Editing a nanobody against the toxin RelE

The binder covered a patch of the bacterial toxin RelE where helices, strands and loops met, mixing hydrophobic side chains with charged ones. All structures and outcomes here were computed, and no affinity was measured.

Target sequence: MKVIIKTTKAYEKSIEKLLSEHGRNEMENQIAVDPLNWPVIRGTGGIRKARFSRESIGKRGGGRVCYLYLTIYETIYFLSAYAKNDKEDLSEQDKKKMRKLVEQILEAIGGE

Starting nanobody: EVQLVESGGGLVQAGGSLRLSCVASGIEYEALIMAWYRQPPGNERDWVATIARSIIRYADSVKGRFTVSRDNAKNTLYLQMNSLEPEDTATYYCWDNDYDIWGQGTLVTVSS

A model of the two together, with the target as the first chain:
């Protein structure tokens, strides 16, 4: 069954700096094959964090992508991405902001 | 520690009804997304239904016969199963997306 991919503007801006078009497509497809494989970030309402390699564009540092998978719509929302060394651990306030984003996504879908 | 406990399973004749309960304990956050799955004897675990805030979706095989509801004050997810068929025989599992945890399951047997 085919998974639908949606993105935020923040993700679009970040991911183009982190991967080539080809590398991005491969990373997104690998997540789409098994979207439940990566662990949920506790306290975020279901946002998952996956790791990806940047060797295909000559970078040694890896990257991270945060996404929400909604099984009921077979849809992945790619929410943000960053280089491994650019981001510290998420604060409790960061996790609350992420949870609010999930709530807003669900409200937007339910309001349709 | 967060736990999910299912109950309400049992033996029922075809055409009958059962209501399953899933009680969540030890939670810090109200779950945004919860689901029911089932595992028929000797088979893989299959999706049954998901509730995400106000959005409820069902597998085609159970639409019109099963109803999901929640009581947030009791941290309880329900599955009302009507017009049961022998093919509904399975162990039913509750899943909490925010904690990525499963209950131990409750067995439903539907006799002809």
């Amino acid at each position: 069954m085919k998974v639908i991919i949606k993105t935020t503007k923040a993700y679009e801006k970040s991911i183009e700096k982190l991967l080539s078009e080809h590398g991005r497509n491969e990373m997104e497809n690998q997540i789409a094959v098994d979207p439940l494989n990566w662990p949920v970030i506790r306290g975020t309402g279901g946002i998952r964090k996956a790791r990806f390699s940047r060797e295909s564009i000559g970078k040694r540092g890896g990257g991270r992508v945060c996404y929400l998978y909604l099984t009921i719509y077979e849809t992945i929302y790619f929410l943000s991405a960053y280089a491994k060394n650019d981001k510290e651990d998420l604060s409790e306030q960061d996790k609350k902001k992420m949870r609010k984003l999930v709530e807003q996504i669900l409200e937007a879908i339910g309001g349709e | 520690e967060v736990q999910l406990v299912e109950s309400g399973g049992g033996l029922v004749q075809a055409g009958g009804s059962l209501r399953l309960s899933c009680v969540a304990s030890g939670i810090e956050y109200e779950a945004l997304i919860m689901a029911w799955y089932r595992q028929p004897p000797g088979n893989e675990r299959d999706w049954v239904a998901t509730i995400a805030r106000s959005i409820i979706r069902y597998a085609d095989s159970v639409k019109g016969r099963f109803t999901v509801s929640r009581d947030n004050a009791k941290n309880t997810l329900y599955l009302q199963m009507n017009s049961l068929e022998p093919e509904d025989t399975a162990t039913y599992y509750c899943w909490d997306n925010d904690y990525d945890i499963w209950g131990q399951g409750t067995l439903v047997t539907v006799s002809s």

Numbering runs sequentially along each chain, without an antibody scheme. Each step edited the incumbent, the best design so far. Residues belong to the binder unless marked as the target's.

1. Asp98→Glu + Ile101→Phe altered CDR3, where Asp98 lay against target Gly45 and formed a salt bridge with target Arg99, and Ile101 grazed target Arg42. Per the model, binding moved downward relative to the incumbent. No reliable pose emerged, and either enlargement could have been responsible.

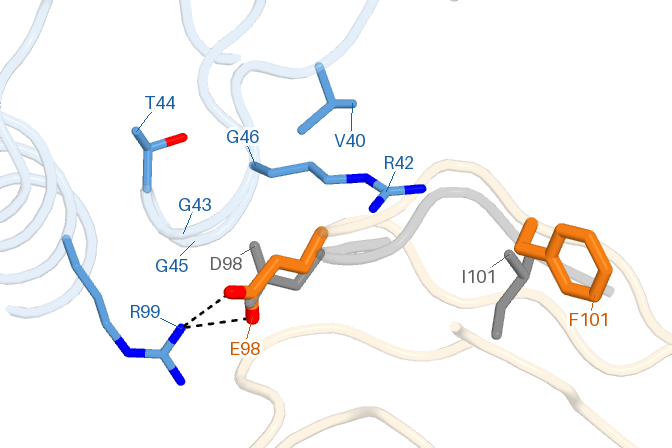
Asp98→Glu + Ile101→Phe near target Arg42, Gly45 and Arg99, with old side chains gray, new ones orange and target residues blue. These views use one predicted model apiece and draw its polar contacts as dashes; the text counts only contacts that most of the models share.

2. Arg53→Ala + Ser54→Arg changed CDR2, where Arg53 rested on target Leu106 and Ser54 had no lasting contact. Afterward, predicted affinity was about the same, so the incumbent stayed. Ala53 still met target Leu106 and Arg54 paired with target Glu107, but Arg57 lost its hydrogen bond to the backbone of target Ile72. Gain and loss may have cancelled.

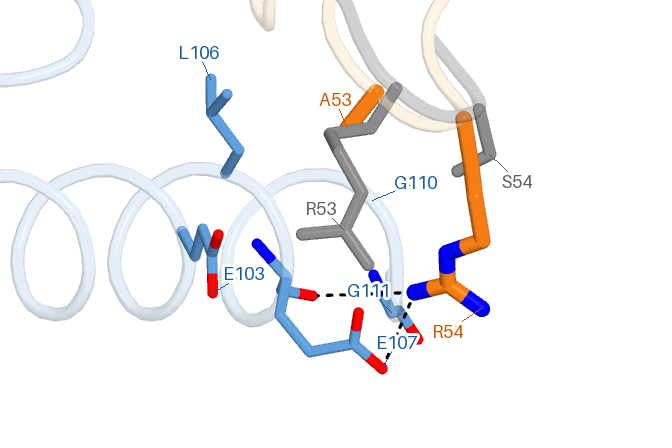
Arg53→Ala + Ser54→Arg near target Leu106 and Glu107.

3. Tyr29→Glu + Glu30→Pro fell in CDR1. Tyr29 lay against target Gly43 and Arg99, and the backbone of Glu30 hydrogen-bonded to that arginine. The modelled interaction benefited greatly, and this variant became the incumbent. Glu29 formed a salt bridge with target Arg99, while Pro30 kept the backbone bond. Ile33, Trp47 and Trp95 gained contact with target Leu106, Ile72 and Thr71 respectively, though Ile55 left target Ile72. Charge pairing and a stiffer loop could both have helped.

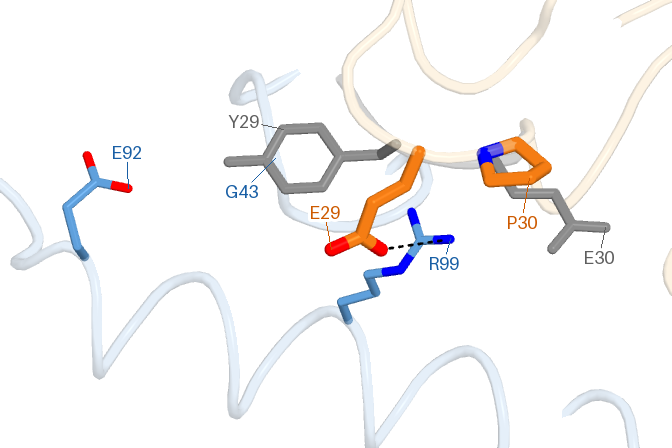
Tyr29→Glu + Glu30→Pro near target Gly43 and Arg99.

4. Leu32→Phe + Asp98→Ser replaced a CDR1 leucine nestled among target Gly45, Arg99, Val102 and Glu103, along with the aspartate bridging to target Arg99. Predicted affinity was severely compromised. The model could not place the binder reliably. The ring may have been too bulky, and serine could not supply the charge.

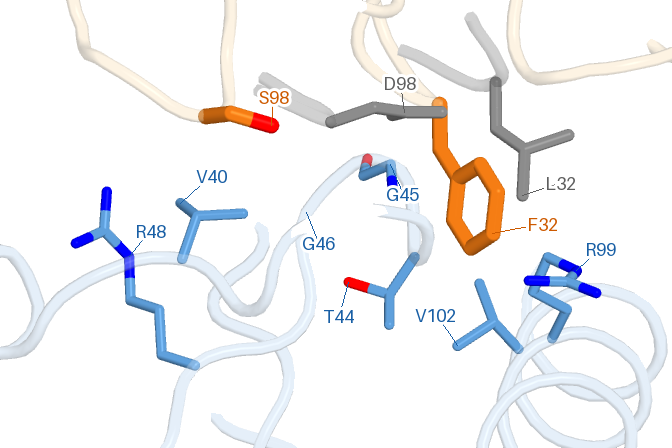
Leu32→Phe + Asp98→Ser near target Gly45, Arg99 and Val102.

5. Ser54→Gly removed a CDR2 side chain that only brushed target Gly110. The resulting complex was predicted to be much less stable. Gly54 made no lasting contact, and Trp47 and Trp95 lost hold of target Ile72 and Thr71. Glycine's extra backbone freedom perhaps unsettled the loop and the binder's seating.

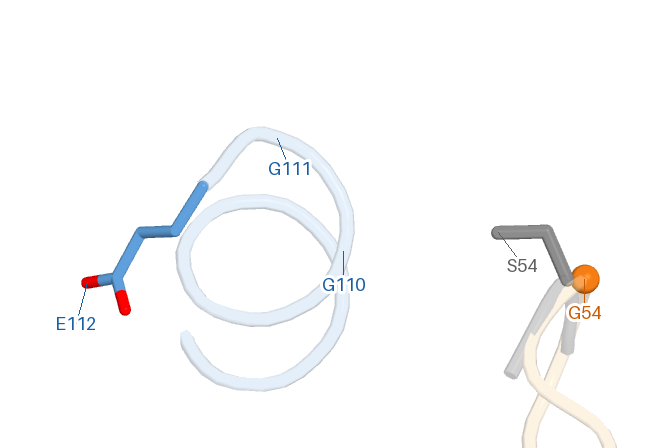
Ser54→Gly near target Gly110.

6. Leu32→Gly + Arg53→Ser trimmed the leucine beside target Val102 and an arginine that, in this incumbent, touched target Leu106 and bridged to target Glu103 and Glu107. The binder's modelled grip was greatly loosened. No dependable pose remained. Since position 53 had accepted alanine in step 2, the missing leucine was a plausible cause, though that earlier variant had an arginine next door.

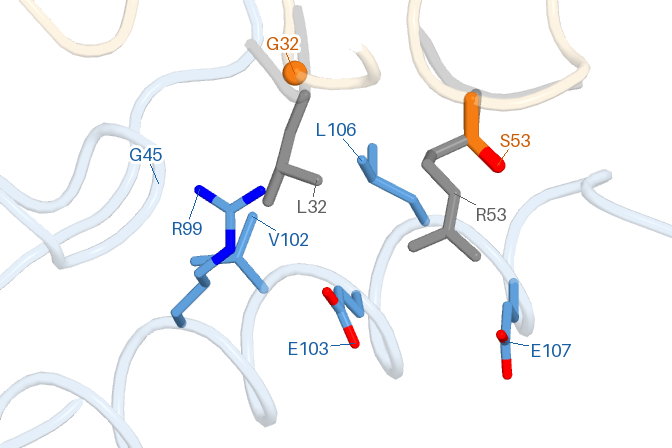
Leu32→Gly + Arg53→Ser, laid onto the earlier design's pose, near target Val102, Glu103, Leu106 and Glu107.

7. Asp98→Glu, now alone, lengthened the acid that sat against target Gly45 and paired with target Arg99. Per the model, binding moved sharply downward. The binder's placement became uncertain. Because the charge was unchanged, the site probably required aspartate's shorter reach.

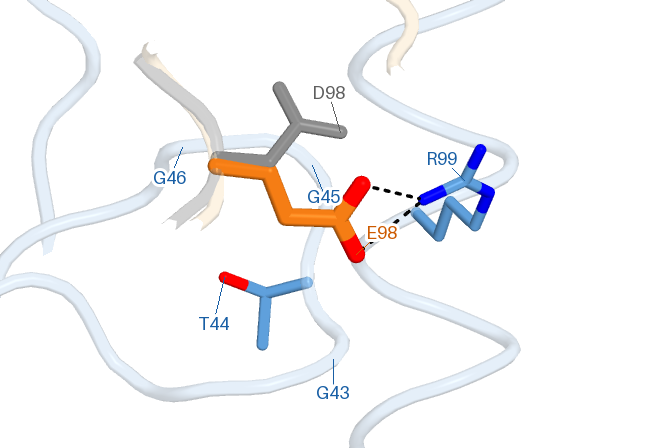
Asp98→Glu near target Gly45 and Arg99.

8. Pro30→Tyr + Asp98→Tyr exchanged residues that held target Arg99 by a backbone hydrogen bond and a salt bridge respectively. Afterward, predicted affinity was far lower. No trustworthy pose was found. Lost charge, added bulk or a looser CDR1 could each have contributed.

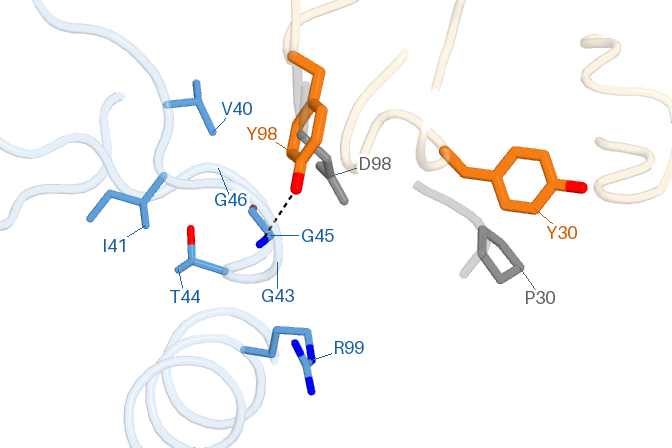
Pro30→Tyr + Asp98→Tyr near target Gly45 and Arg99.

9. Thr50→Tyr + Tyr99→Trp enlarged a CDR2 residue touching target Ile72 and a CDR3 residue lying against target Arg42. The modelled interaction suffered. Both new rings kept those partners, but Trp95 lost contact with target Leu36. The extra bulk may have displaced neighbouring packing without adding anything useful.

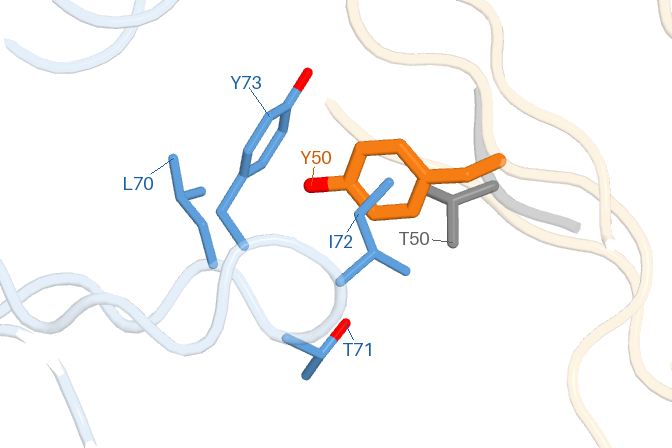
Thr50→Tyr near target Thr71, Ile72 and Tyr73.

10. Asp98→Leu put a hydrophobic side chain of similar shape in place of the acid contacting target Gly45 and Arg99. Predicted affinity was badly compromised. Leu98 lay against target Val40 and Gly45 in a shifted pose. Glu29 and Pro30 both let go of target Arg99, with Glu29 bonding instead to the backbone of target Gly43 and Gly45. Asp98 therefore seemed to anchor a whole network around the arginine.

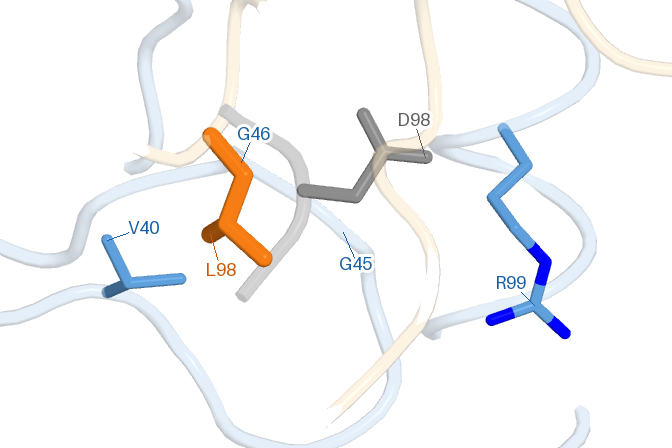
Asp98→Leu near target Val40, Gly45 and Arg99.

11. Arg53→Tyr + Ile55→Leu altered CDR2. Arg53 bridged to target Glu103 and Glu107 and touched target Leu106, while Ile55 sat among target Tyr73, Leu106, Ile109 and Gly110. The complex was predicted to be less stable. Tyr53 lay against target Leu106 and Glu107 without salt bridges, and Leu55 traded target Leu106 for Ile72. Either the lost charge or the changed branching might have mattered.

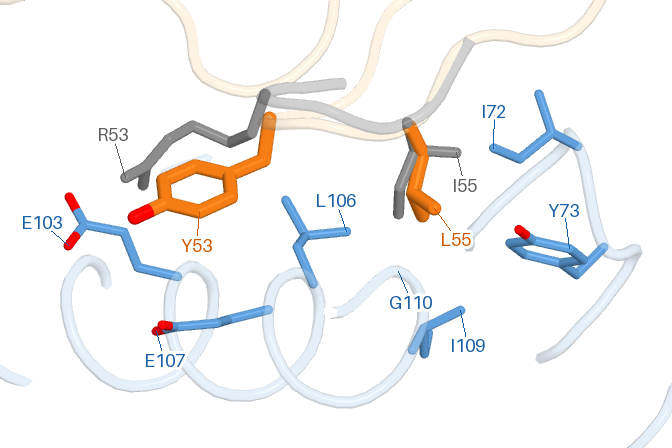
Arg53→Tyr + Ile55→Leu near target Ile72, Glu103, Leu106 and Glu107.

12. Ile55→Gln + Arg57→Gly replaced the isoleucine in that largely hydrophobic patch and a CDR2 arginine resting on target Ile72. The modelled grip was loosened considerably. Gln55 hydrogen-bonded to target Tyr73 and touched Gly110 but left Leu106 and Ile109, and Gly57 scarcely reached target Ile72. Thr50 gained a hydrogen bond to target Thr71, while Arg53 lost its bridge to target Glu103. New polar bonds apparently could not replace the lost packing.

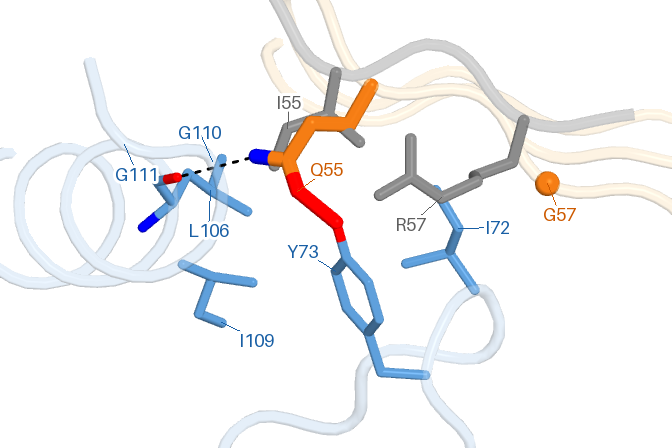
Ile55→Gln + Arg57→Gly near target Ile72, Tyr73, Leu106 and Ile109.

13. Glu28→Asp + Arg57→Lys changed a CDR1 acid with no lasting contact and the arginine lying on target Ile72. Per the model, binding moved upward, and this variant became the incumbent. Asp28 also lacked a steady partner, whereas Lys57 touched both target Ile72 and Tyr73. Lysine's slimmer chain may have fitted better, though neither edit was tested alone.

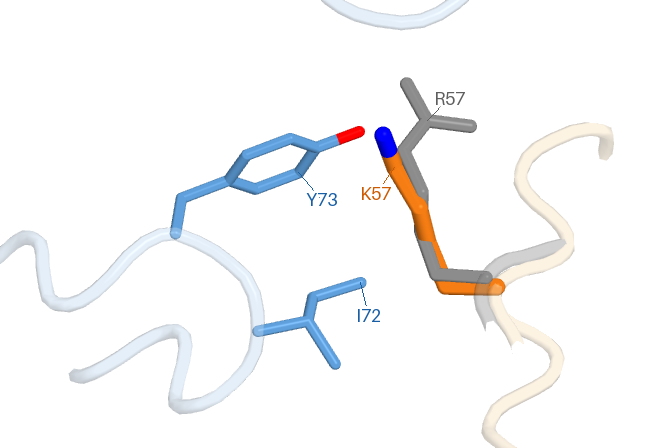
Arg57→Lys near target Ile72 and Tyr73.

14. Leu32→Met + Lys57→Phe swapped the leucine among target Gly45, Arg99, Val102 and Glu103 and the lysine against target Ile72 and Tyr73. Afterward, predicted affinity was much lower. The model settled on no convincing pose. Methionine may have fitted the leucine's site poorly, or the rigid ring may have crowded its neighbours.

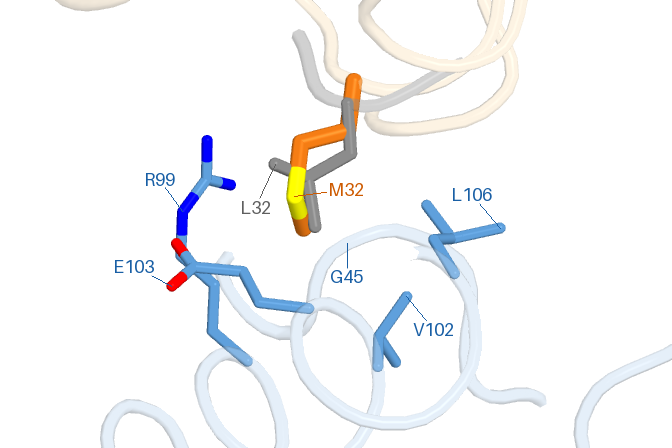
Leu32→Met near target Gly45, Arg99, Val102 and Glu103.

15. Ala31→Ser added a hydroxyl to a CDR1 residue that had no lasting contact with the target. The modelled interaction benefited, and the edit was carried into a new incumbent. Ser31 found no steady partner either, so its contacts did not explain the gain. An effect on loop shape was possible.

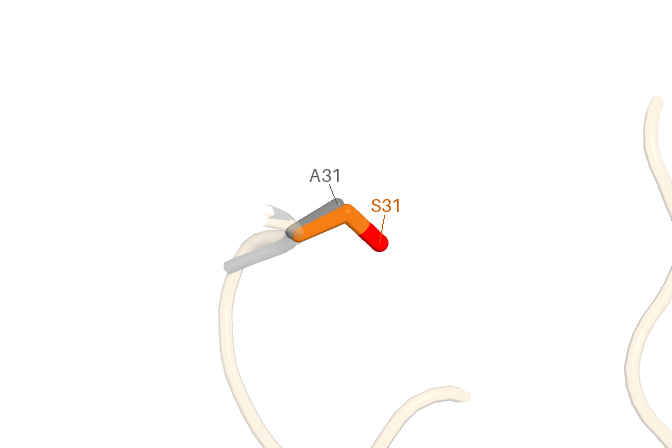
Ala31→Ser, with no target residue close enough to be drawn.

16. Trp95→Met + Tyr99→Asp removed CDR3 aromatics, the tryptophan lying against target Leu36 and Thr71 and the tyrosine against target Arg42. Predicted affinity was heavily compromised. Met95 made no lasting contact, Asp99 only skimmed target Val40 and Arg42, and Leu32 left target Gly45. Broad ring surfaces probably mattered, and placing an acid near an arginine did not guarantee a salt bridge.

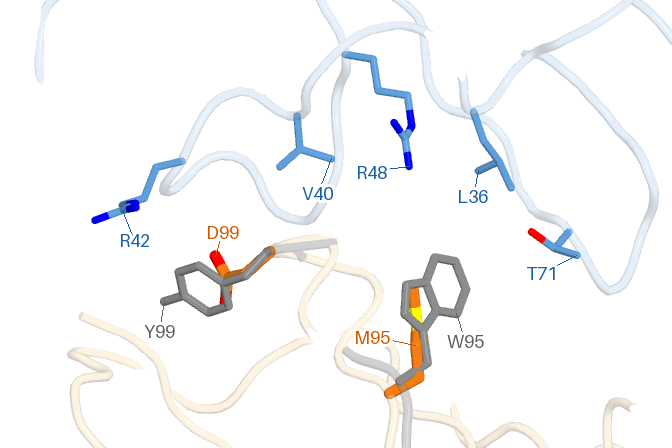
Trp95→Met + Tyr99→Asp near target Leu36, Arg42 and Thr71.

17. Asp100→Tyr replaced a CDR3 acid that touched target Val40 and formed a salt bridge with target Arg48. The complex was predicted to be far less stable. No credible pose remained, probably because a large neutral ring could neither pair with the arginine's charge nor fit the aspartate's space.

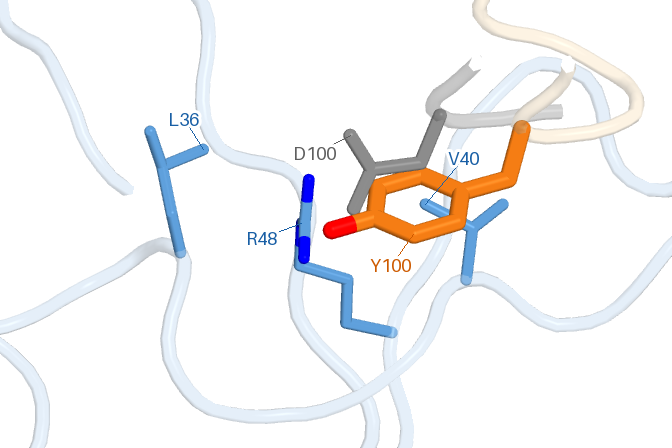
Asp100→Tyr near target Val40 and Arg48.

18. Asn97→Arg lengthened a CDR3 residue in faint contact with target Val40, Gly45, Gly46 and Tyr69. The binder's modelled grip was loosened. Arg97 did hydrogen-bond to the backbone of target Gly46, but a bulky positive side chain may have been unwelcome on this arginine-rich part of the target.

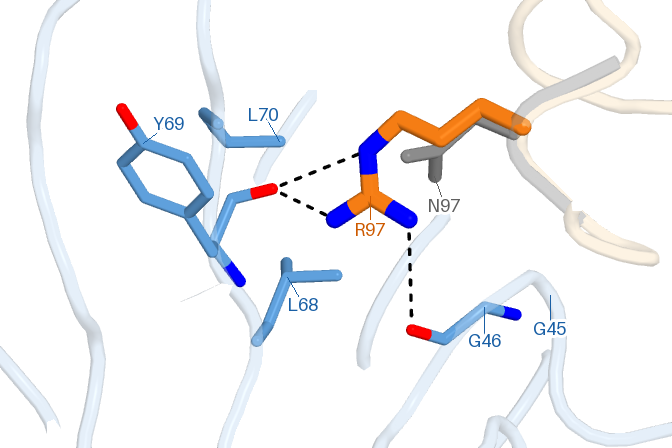
Asn97→Arg near target Gly45, Gly46 and Tyr69.

The best design came from step 15 and carried Glu28→Asp + Tyr29→Glu + Glu30→Pro + Ala31→Ser + Arg57→Lys. Its predicted binding was far better than that of the start. In its confidently modelled interface, Asp28 now formed a salt bridge with target Arg42, which also hydrogen-bonded to the backbone of Gly26.

Final nanobody: EVQLVESGGGLVQAGGSLRLSCVASGIDEPSLIMAWYRQPPGNERDWVATIARSIIKYADSVKGRFTVSRDNAKNTLYLQMNSLEPEDTATYYCWDNDYDIWGQGTLVTVSS

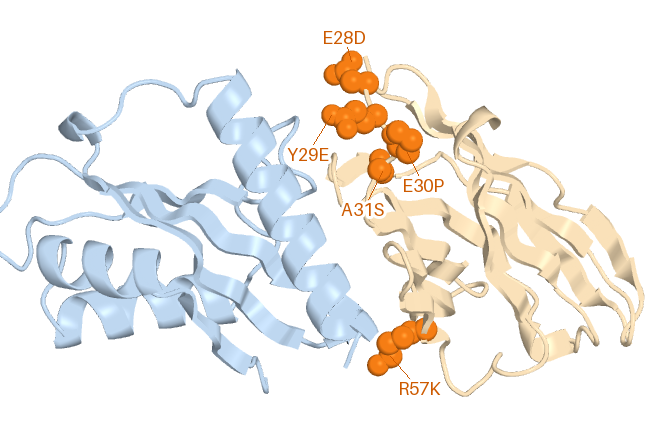
The final complex, with the target pale blue, the binder pale orange and side chains that differ from the start as orange spheres.

The predictions favored well-placed acids facing the target's arginines: Glu29 and Asp98 at target Arg99, Asp100 at target Arg48 and, less certainly, Asp28 at target Arg42. Single edits gave the clearest support to Asp98, where even glutamate fared badly, and to Asp100. Pro30 and Ser31 accompanied the preferred CDR1.

The predictions also favored close packing, with Leu32 against target Val102, Ile55 against target Leu106 and Ile109, Lys57 along target Ile72 and Tyr73, Trp95 on target Leu36 and Thr71, and Tyr99 on target Arg42. Arg53 suited the acidic helix face at target Glu103. These preferences were less certain, because they rested on paired edits. The predictions argued against replacing either anchoring aspartate, shrinking the packing side chains, adding bulky rings, or placing glycine at position 54 or arginine at position 97.